Design review of a minibinder against a Bowmanella cytoplasmic protein

The starting design is a 68-residue helical minibinder that rests its third and fourth helices against a cytoplasmic protein from Bowmanella. All structures and binding changes described here come from computation, with nothing measured in the lab.

Target sequence: MQLAVNELKVRSKKLLKEIREGQMPSWLSQSPHVQNEDWQLKHCQTLLARRLGFKDWHHAKQVLSGSLPLEQGADFGTFWYENACGSLVNLWFAHYAQAREMLSDPRYCLYPYKHQFVVAEPVYADILGLPAPDTFDWQRLSRNLLEGYPSEAWDKLALVRLEYKLGRITGC

Starting design: MTIEEQLEKLVEMSREELMALSFEEKAEAFKIFNEVYFELVKEGDTEAIEIFKVKGNRVRSILTEDDQ

This is the structural model for those sequences.
């Protein structure tokens, strides 16, 4: 899986260039402790990783490159969640097997949230900037971001999600 | 105990009590919320669904903080 992780690397380099040219993004300029540091690539990588809902750069790279171990309790961070999702009635599960059973209804998709599982209707995907669940990439994943990890279809959806969350490449 | 009474009990639990739930007790709590939601959808009562969301929001938020 290379699309999402490579895009994140590109955006980290662009952020660094913009900061060094005096163009601090508004969401970053509201963090005073950051403005007192000598900016390097590793700092930009960490900031963007956290903005995407990962703990740090290592976590983001592990998840987005397809290297996250899927043993019980795998941590996907909050990458597949937005605050607006909290206004929905989502189906929450601590047990993967119970969440997976809900996918017999073709309306539902399964999303990781930290070590837990969310099953939700199509409006959840829309909030994340994702295509409708009946699209090709969702169908290749069987609407399941756990069981479909890692894969080319997962990587394509992760890129779409990443681009939605971070915005256009020309405007950080 | 009815599913509504189980939900009410959950809604009135303190943060400390909710954080102390075992993994299996947390799984049961999510199941209770899911079952109440499905019953409200069957009834088609949109206003009751909105009240359900507001009433349970604190508990669901706390239970999703603990990923152990």
């Amino acid at each position: 899986m290379q699309l999402a992780v490579n895009e994140l690397k590109v955006r980290s380099k662009k952020l660094l260039k913009e900061i060094r040219e005096g163009q601090m993004p508004s969401w970053l300029s509201q963090s005073p402790h950051v403005q007192n540091e000598d900016w390097q690539l590793k700092h930009c990588q960490t900031l963007l990783a956290r903005r995407l809902g990962f703990k740090d750069w290592h976590h983001a790279k592990q998840v987005l490159s397809g290297s996250l171990p899927l043993e019980q309790g795998a941590d996907f961070g909050t990458f597949w969640y937005e605050n607006a999702c909290g206004s929905l009635v989502n189906l929450w599960f601590a047990h993967y097997a119970q969440a997976r059973e809900m996918l017999s209804d073709p309306r539902y998709c399964l999303y990781p949230y930290k070590h837990q599982f969310v099953v939700a209707e199509p409006v959840y995907a829309d909030i994340l900037g994702l295509p409708a669940p009946d699209t090709f990439d969702w169908q290749r994943l069987s609407r399941n971001l756990l069981e479909g990890y890692p894969s080319e279809a997962w990587d394509k959806l992760a890129l779409v999600r990443l681009e939605y969350k971070l915005g256009r490449i020309t405007g950080c | 105990m009815t599913i509504e009474e189980q939900l009410e009990k959950l809604v009135e639990m303190s943060r400390e009590e909710l954080m102390a739930l075992s993994f299996e007790e947390k799984a049961e709590a999510f199941k209770i919320f899911n079952e109440v939601y499905f019953e409200l959808v069957k009834e088609g009562d949109t206003e009751a669904i909105e009240i359900f969301k507001v009433k349970g929001n604190r508990v669901r938020s706390i239970l999703t903080e603990d990923d152990q």

On binder helix 3, F23 lies against target loop residues A94 and H95, and E24 hydrogen-bonds to H95. Binder F30 meets target W92, F93 and Q116, while N34 touches target L91 and hydrogen-bonds to the W92 backbone. Further along, binder Y37 covers target V89, and F38 covers target L91 and M102. From helix 4, F52 and K53 also reach V89, and T64 reaches W92. Binder K53 hydrogen-bonds to the target S87 backbone, and the binder L63 backbone to Q116.

Each step is compared with the reference, meaning the best design so far, initially this one.

Step 1. Per the model, binding after K31L moves upward relative to the reference. The helix 3 lysine has no lasting contact with the target, whereas leucine settles against target F93 and Q98. The likely benefit is a nonpolar side chain covering an aromatic ring that the flexible, charged lysine leaves unused. K31L is carried forward.

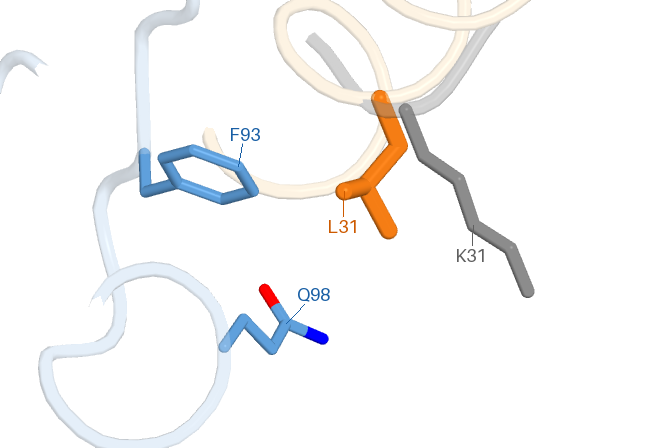
K31L beside target F93 and Q98, with the old side chain gray, the new one orange and target residues blue. Throughout, dashed lines are the polar contacts of just the one model drawn; only those that persist from model to model count as bonds in the text.

Step 2. I'd call F23H a predicted loser for binding the target. Histidine keeps the contacts with target A94 and H95 and adds a hydrogen bond to H95, so the local picture does not explain the drop. Losses on helix 4 may contribute, including the contact between binder F52 and target V89. The reference keeps F23.

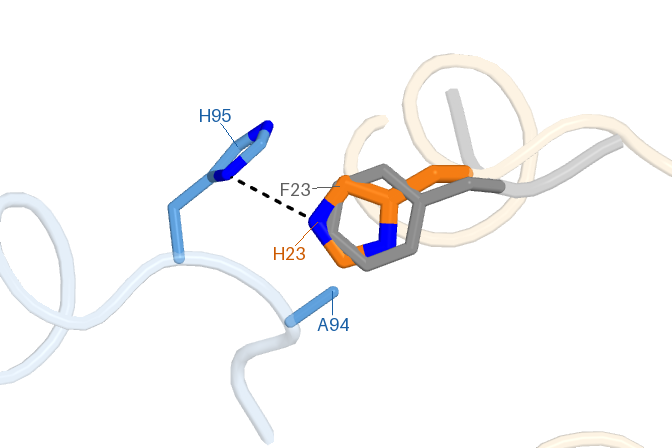
F23H with target A94 and H95.

Step 3. One would expect the F38L variant to bind the target more tightly than the reference. Phenylalanine at this helix 3 position spans target L91 and M102, while leucine touches only L91. Elsewhere, the binder L63 backbone regains a hydrogen bond to target Q116, but other helix 4 contacts disappear. A smaller hydrophobic side chain may seat more easily, though the contacts offer no clear explanation. F38L joins K31L in the reference.

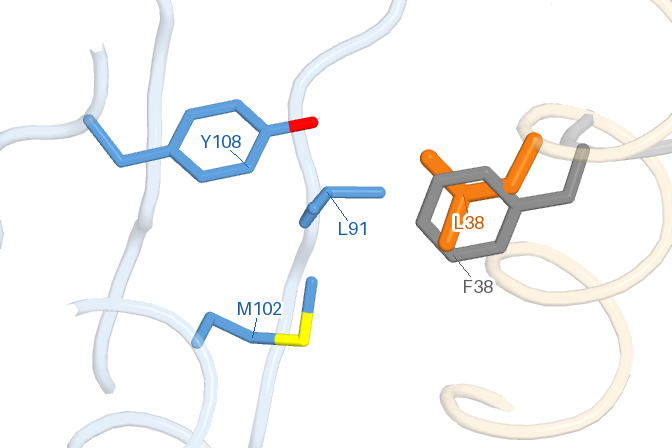
F38L with target L91, M102 and Y108.

Step 4. Computationally, the binder carrying A27S binds comparably to the reference. Alanine on helix 3 only grazes target A94 and H95, and serine does likewise while also brushing Q98. The added hydroxyl appears to find no useful partner, and the replacement is not kept.

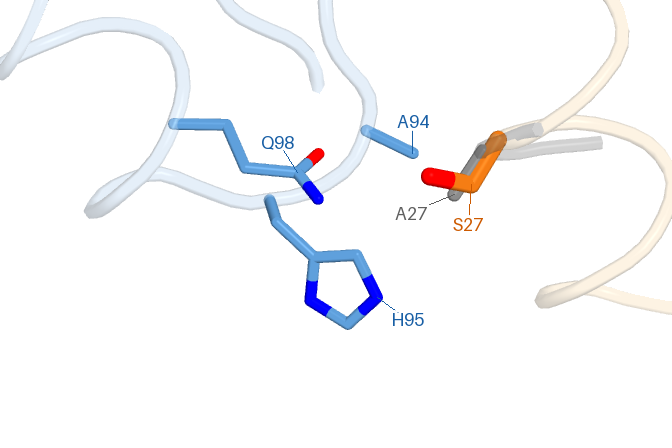
A27S with target A94, H95 and Q98.

Step 5. With T64I and D66S together, modelled binding moves above the reference. Threonine on helix 4 touches target W92, while isoleucine lies against both W92 and Y113 and hydrogen-bonds through its backbone to Q116. Binder D67 also gains a bond to Q116 as L63 loses its own. Position 66 makes no lasting contact in either form. Better nonpolar coverage of the aromatic rings is a plausible cause, but this step cannot separate the replacements. Both are carried forward.

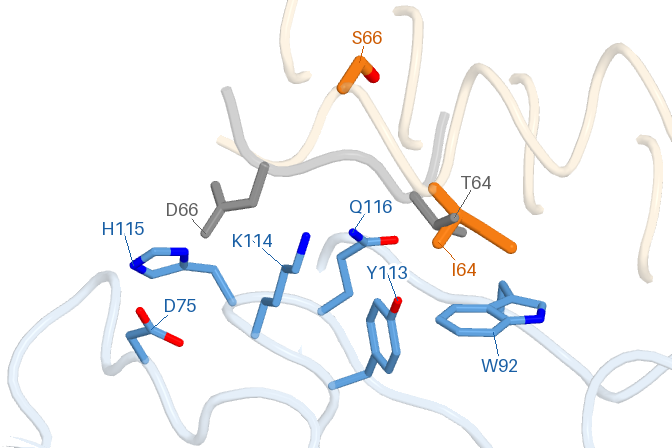
T64I and D66S with target D75, W92, Y113, K114, H115 and Q116.

Step 6. On the prediction, I'd call I64M a loser for binding. Methionine retains target W92 and Y113 and even reaches Y81, but the hydrogen bonds from binder 64 and D67 to target Q116 give way to the earlier one from L63. Hydrophobicity alone seems insufficient, and the compact, branched shape of isoleucine may suit the site better than a flexible chain. I64 stays.

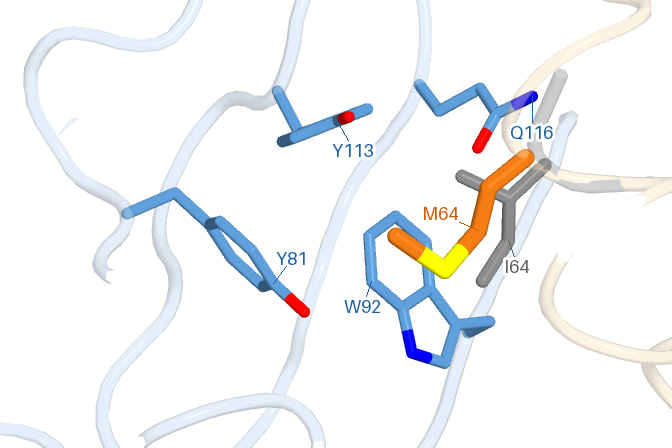
I64M with target Y81, W92, Y113 and Q116.

Step 7. The variant combining F23H and I64T would be expected to bind far more weakly than the reference. Histidine holds target A94 but lets go of H95. Threonine keeps target W92 but loses Y113 and the backbone bond to Q116, and binder D67 loses its bond to Q116 too. Contacts thin out at both sites, so neither replacement can be blamed from this step alone. Neither is kept.

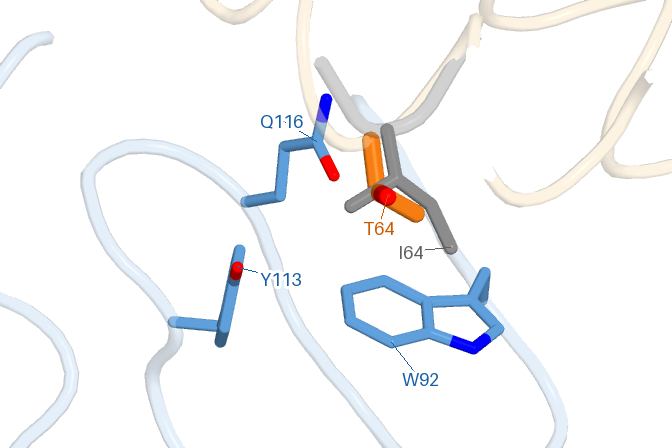
I64T with target W92, Y113 and Q116.

Step 8. In the computation, the binder carrying F23H alone binds about as well as the reference. Histidine again gives up target H95, but it stays against A94 and hydrogen-bonds to that backbone, while binder A27 comes into contact with H95. This points to I64T, alone or in combination, as the source of the loss in step 7. Set beside step 2, it also suggests that the cost of F23H depends on the rest of the binder. The reference is unchanged.

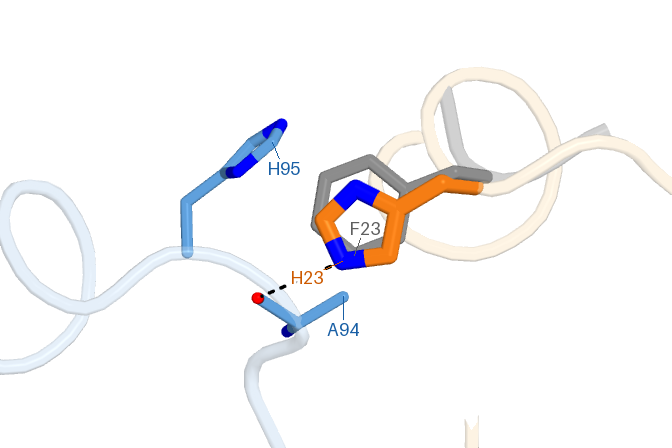
F23H with target A94 and H95.

Step 9. Per the model, binding after E24D and I64L moves sharply downward from the reference. The shorter aspartate on helix 3 loses the hydrogen bond to target H95 and scarcely reaches that residue. Leucine keeps target W92 but not Y113, and the bonds from binder 64 and D67 to target Q116 vanish. Both replacements preserve chemical class, so reach and branching probably matter, although their shares are unknown. Both are discarded.

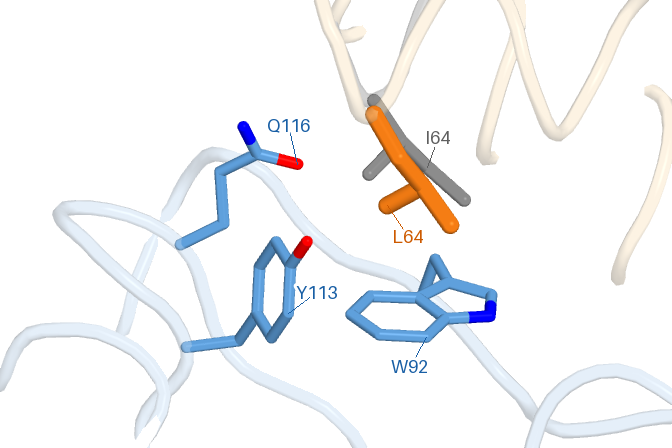
I64L with target W92, Y113 and Q116.

Step 10. I'd call F33R with S66D neutral for predicted binding. Phenylalanine on helix 3 has no regular partner, whereas arginine lies along target V89 and hydrogen-bonds to the V89 and N90 backbone. Position 66 remains unengaged. Binder N57 gains bonds to the backbone of target G86 and L88, but I64 and D67 lose theirs to target Q116. Gains and losses may cancel, and the pair is not adopted.

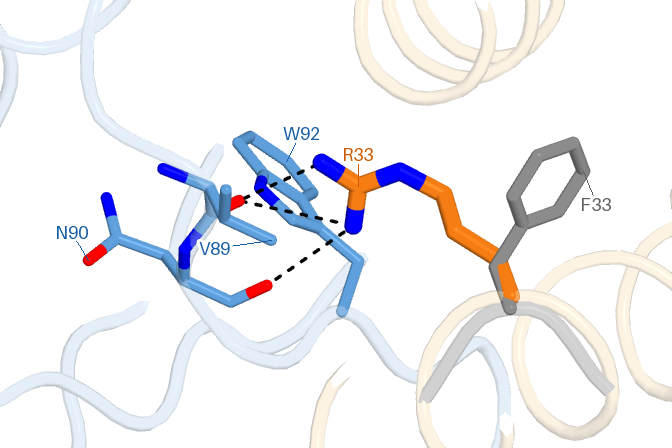
F33R with target V89, N90 and W92.

Step 11. One would expect the variant with F23H and F33R to bind about as tightly as the reference. Arginine repeats its bonds to the target V89 and N90 backbone, while histidine only skims target A94 and H95. Binder N57 and R60 add bonds to the nearby target backbone, but I64 loses its bond to target Q116, and D67 loosens its hold on target K114 and H115. This looks like another even trade, and the reference stands.

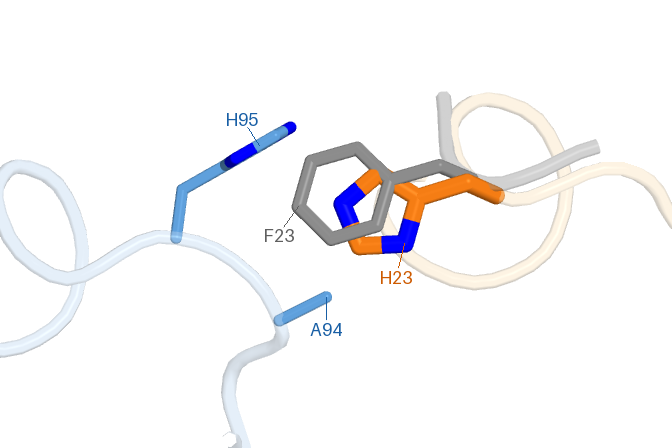
F23H with target A94 and H95.

Step 12. Computationally, the binder carrying E65G and S66D compares unfavorably with the reference. Both helix 4 positions acquire contacts they lacked: the glycine backbone hydrogen-bonds to target K114, and aspartate touches and bonds to target Y81. However, binder D67 loses its contact with K114 and its hydrogen bonds to target H115. Glycine may loosen the helix end that positions D67, though its effect is not isolated. Neither replacement is kept.

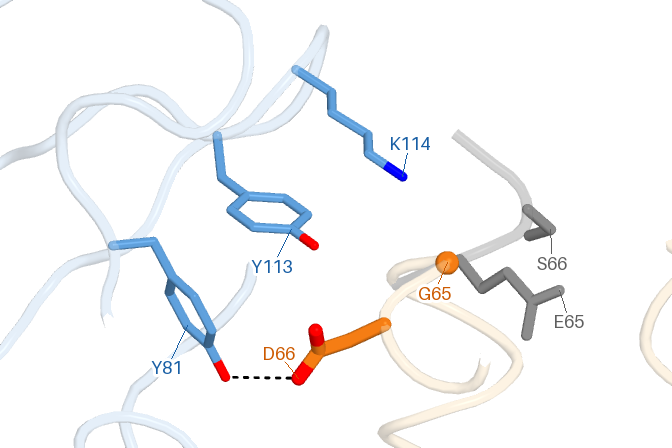
E65G and S66D with target Y81, Y113 and K114, the old binder laid onto the new pose.

Step 13. Modelled binding after A27S, now made on the current reference, moves neither up nor down. As in step 4, serine keeps alanine's glancing contact with target A94 and H95 and just reaches Q98. A small polar group seems tolerated here without being useful, so A27 stays.

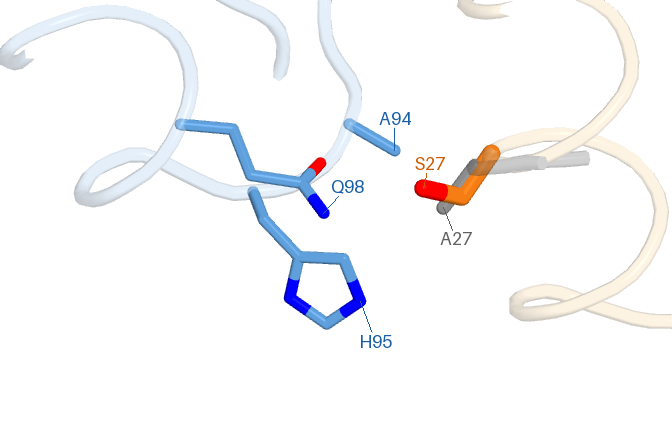
A27S with target A94, H95 and Q98.

Step 14. I'd call L31Y with Y37I a heavy loser for predicted binding. On helix 3, isoleucine at 37 retains the contacts with target V89 and L91, but tyrosine at 31 leaves target F93 and hardly meets Q98. Binder F52 also comes away from V89. Losing the contact gained in step 1 is a plausible cause, but removing the ring at 37 could matter too. The reference keeps L31 and Y37.

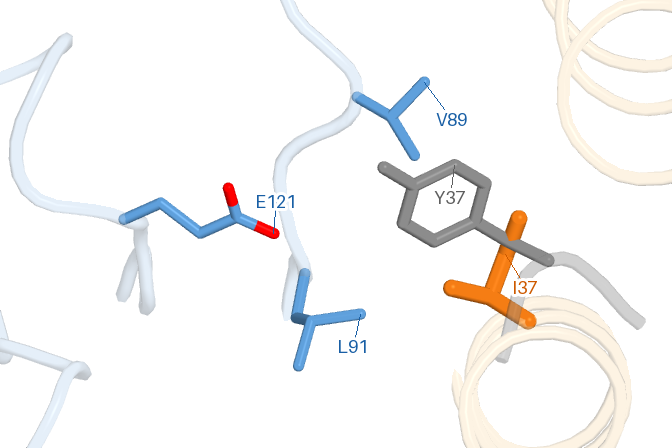
Y37I with target V89, L91 and E121.

Step 15. The R60L variant is expected to bind about as tightly as the reference. In the reference, this helix 4 arginine only brushes target V89, and leucine makes no lasting contact at all. The position appears peripheral in this design, leaving a hydrophobic side chain little to cover. R60 is retained.

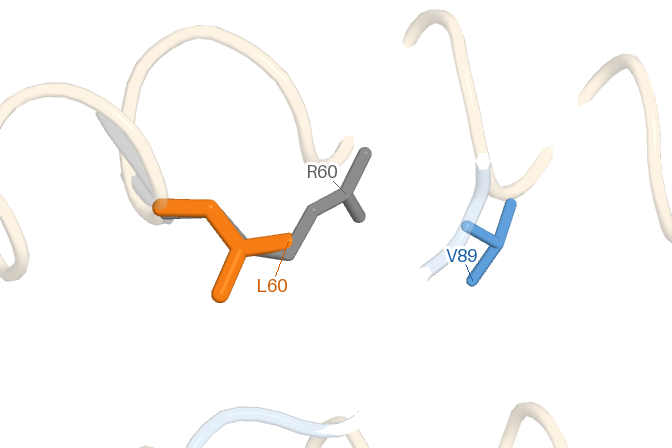
R60L with target V89.

Step 16. Computationally, the binder carrying A27F binds far less favorably than the reference. Where alanine merely grazes target A94 and H95, phenylalanine presses against W92, F93, A94 and Q116, and the binder shifts on the target. Binder F23 and E24 lose their hold on H95, and F30 loses F93. The ring probably needs more room than the site allows, and new contacts with target M102 and E121 do not appear to compensate. The replacement is dropped.

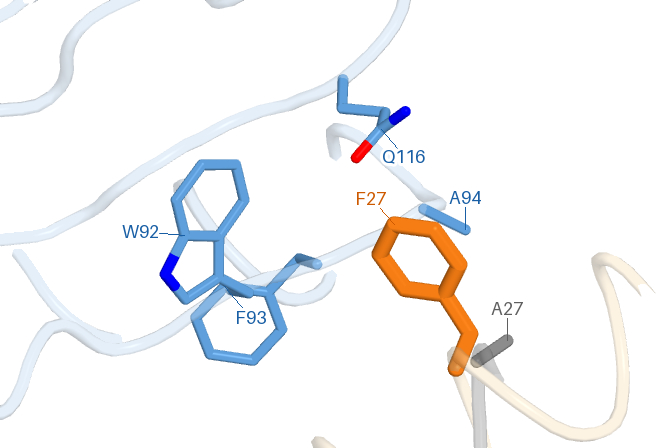
A27F with target W92, F93, A94 and Q116, the old binder laid onto the new pose.

The best design overall is the reference set in step 5, carrying K31L, F38L, T64I and D66S. It is predicted to bind far better than the starting design, and its interface is modelled with confidence.

Final design: MTIEEQLEKLVEMSREELMALSFEEKAEAFLIFNEVYLELVKEGDTEAIEIFKVKGNRVRSILIESDQ

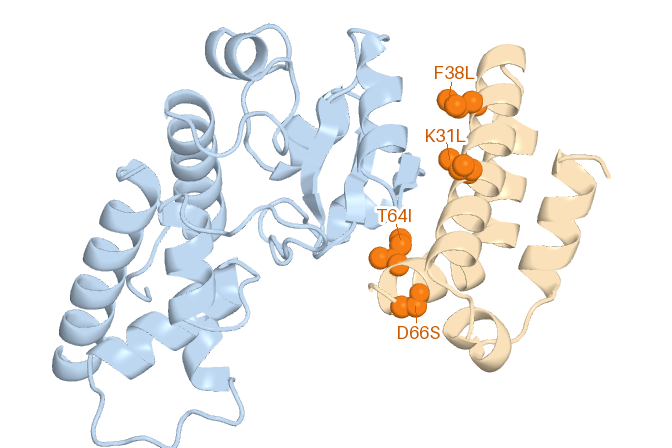
The final complex, with the target pale blue, the binder pale orange and side chains that differ from the start as orange spheres.

For this target, the predictions favor well-fitted nonpolar side chains over V89, L91, W92 and F93. Binder F30 covers W92 and F93, leucine at 31 covers F93 and Q98, and leucine is preferred to phenylalanine at 38, beside L91. Binder Y37, F52 and K53 gather around V89, and N34 bonds to the W92 backbone. F30, N34, F52 and K53 are never replaced, so their roles rest on the modelled structure alone.

At the target's A94 and H95 loop, the favored arrangement is phenylalanine at binder 23, a glutamate at 24 that reaches H95, and a small residue at 27. Against target W92 and Y113, isoleucine is the best-supported choice at binder 64, with D67 nearby to hydrogen-bond to target H115 and Q116.

The predictions argue against a bulky ring at binder 27 and methionine at 64, and histidine at 23 is neutral at best. They also disfavor F23H with I64T, E24D with I64L, E65G with S66D, and L31Y with Y37I. Added contacts are a poor guide by themselves, since several variants gain new ones while giving up established ones and show no predicted improvement.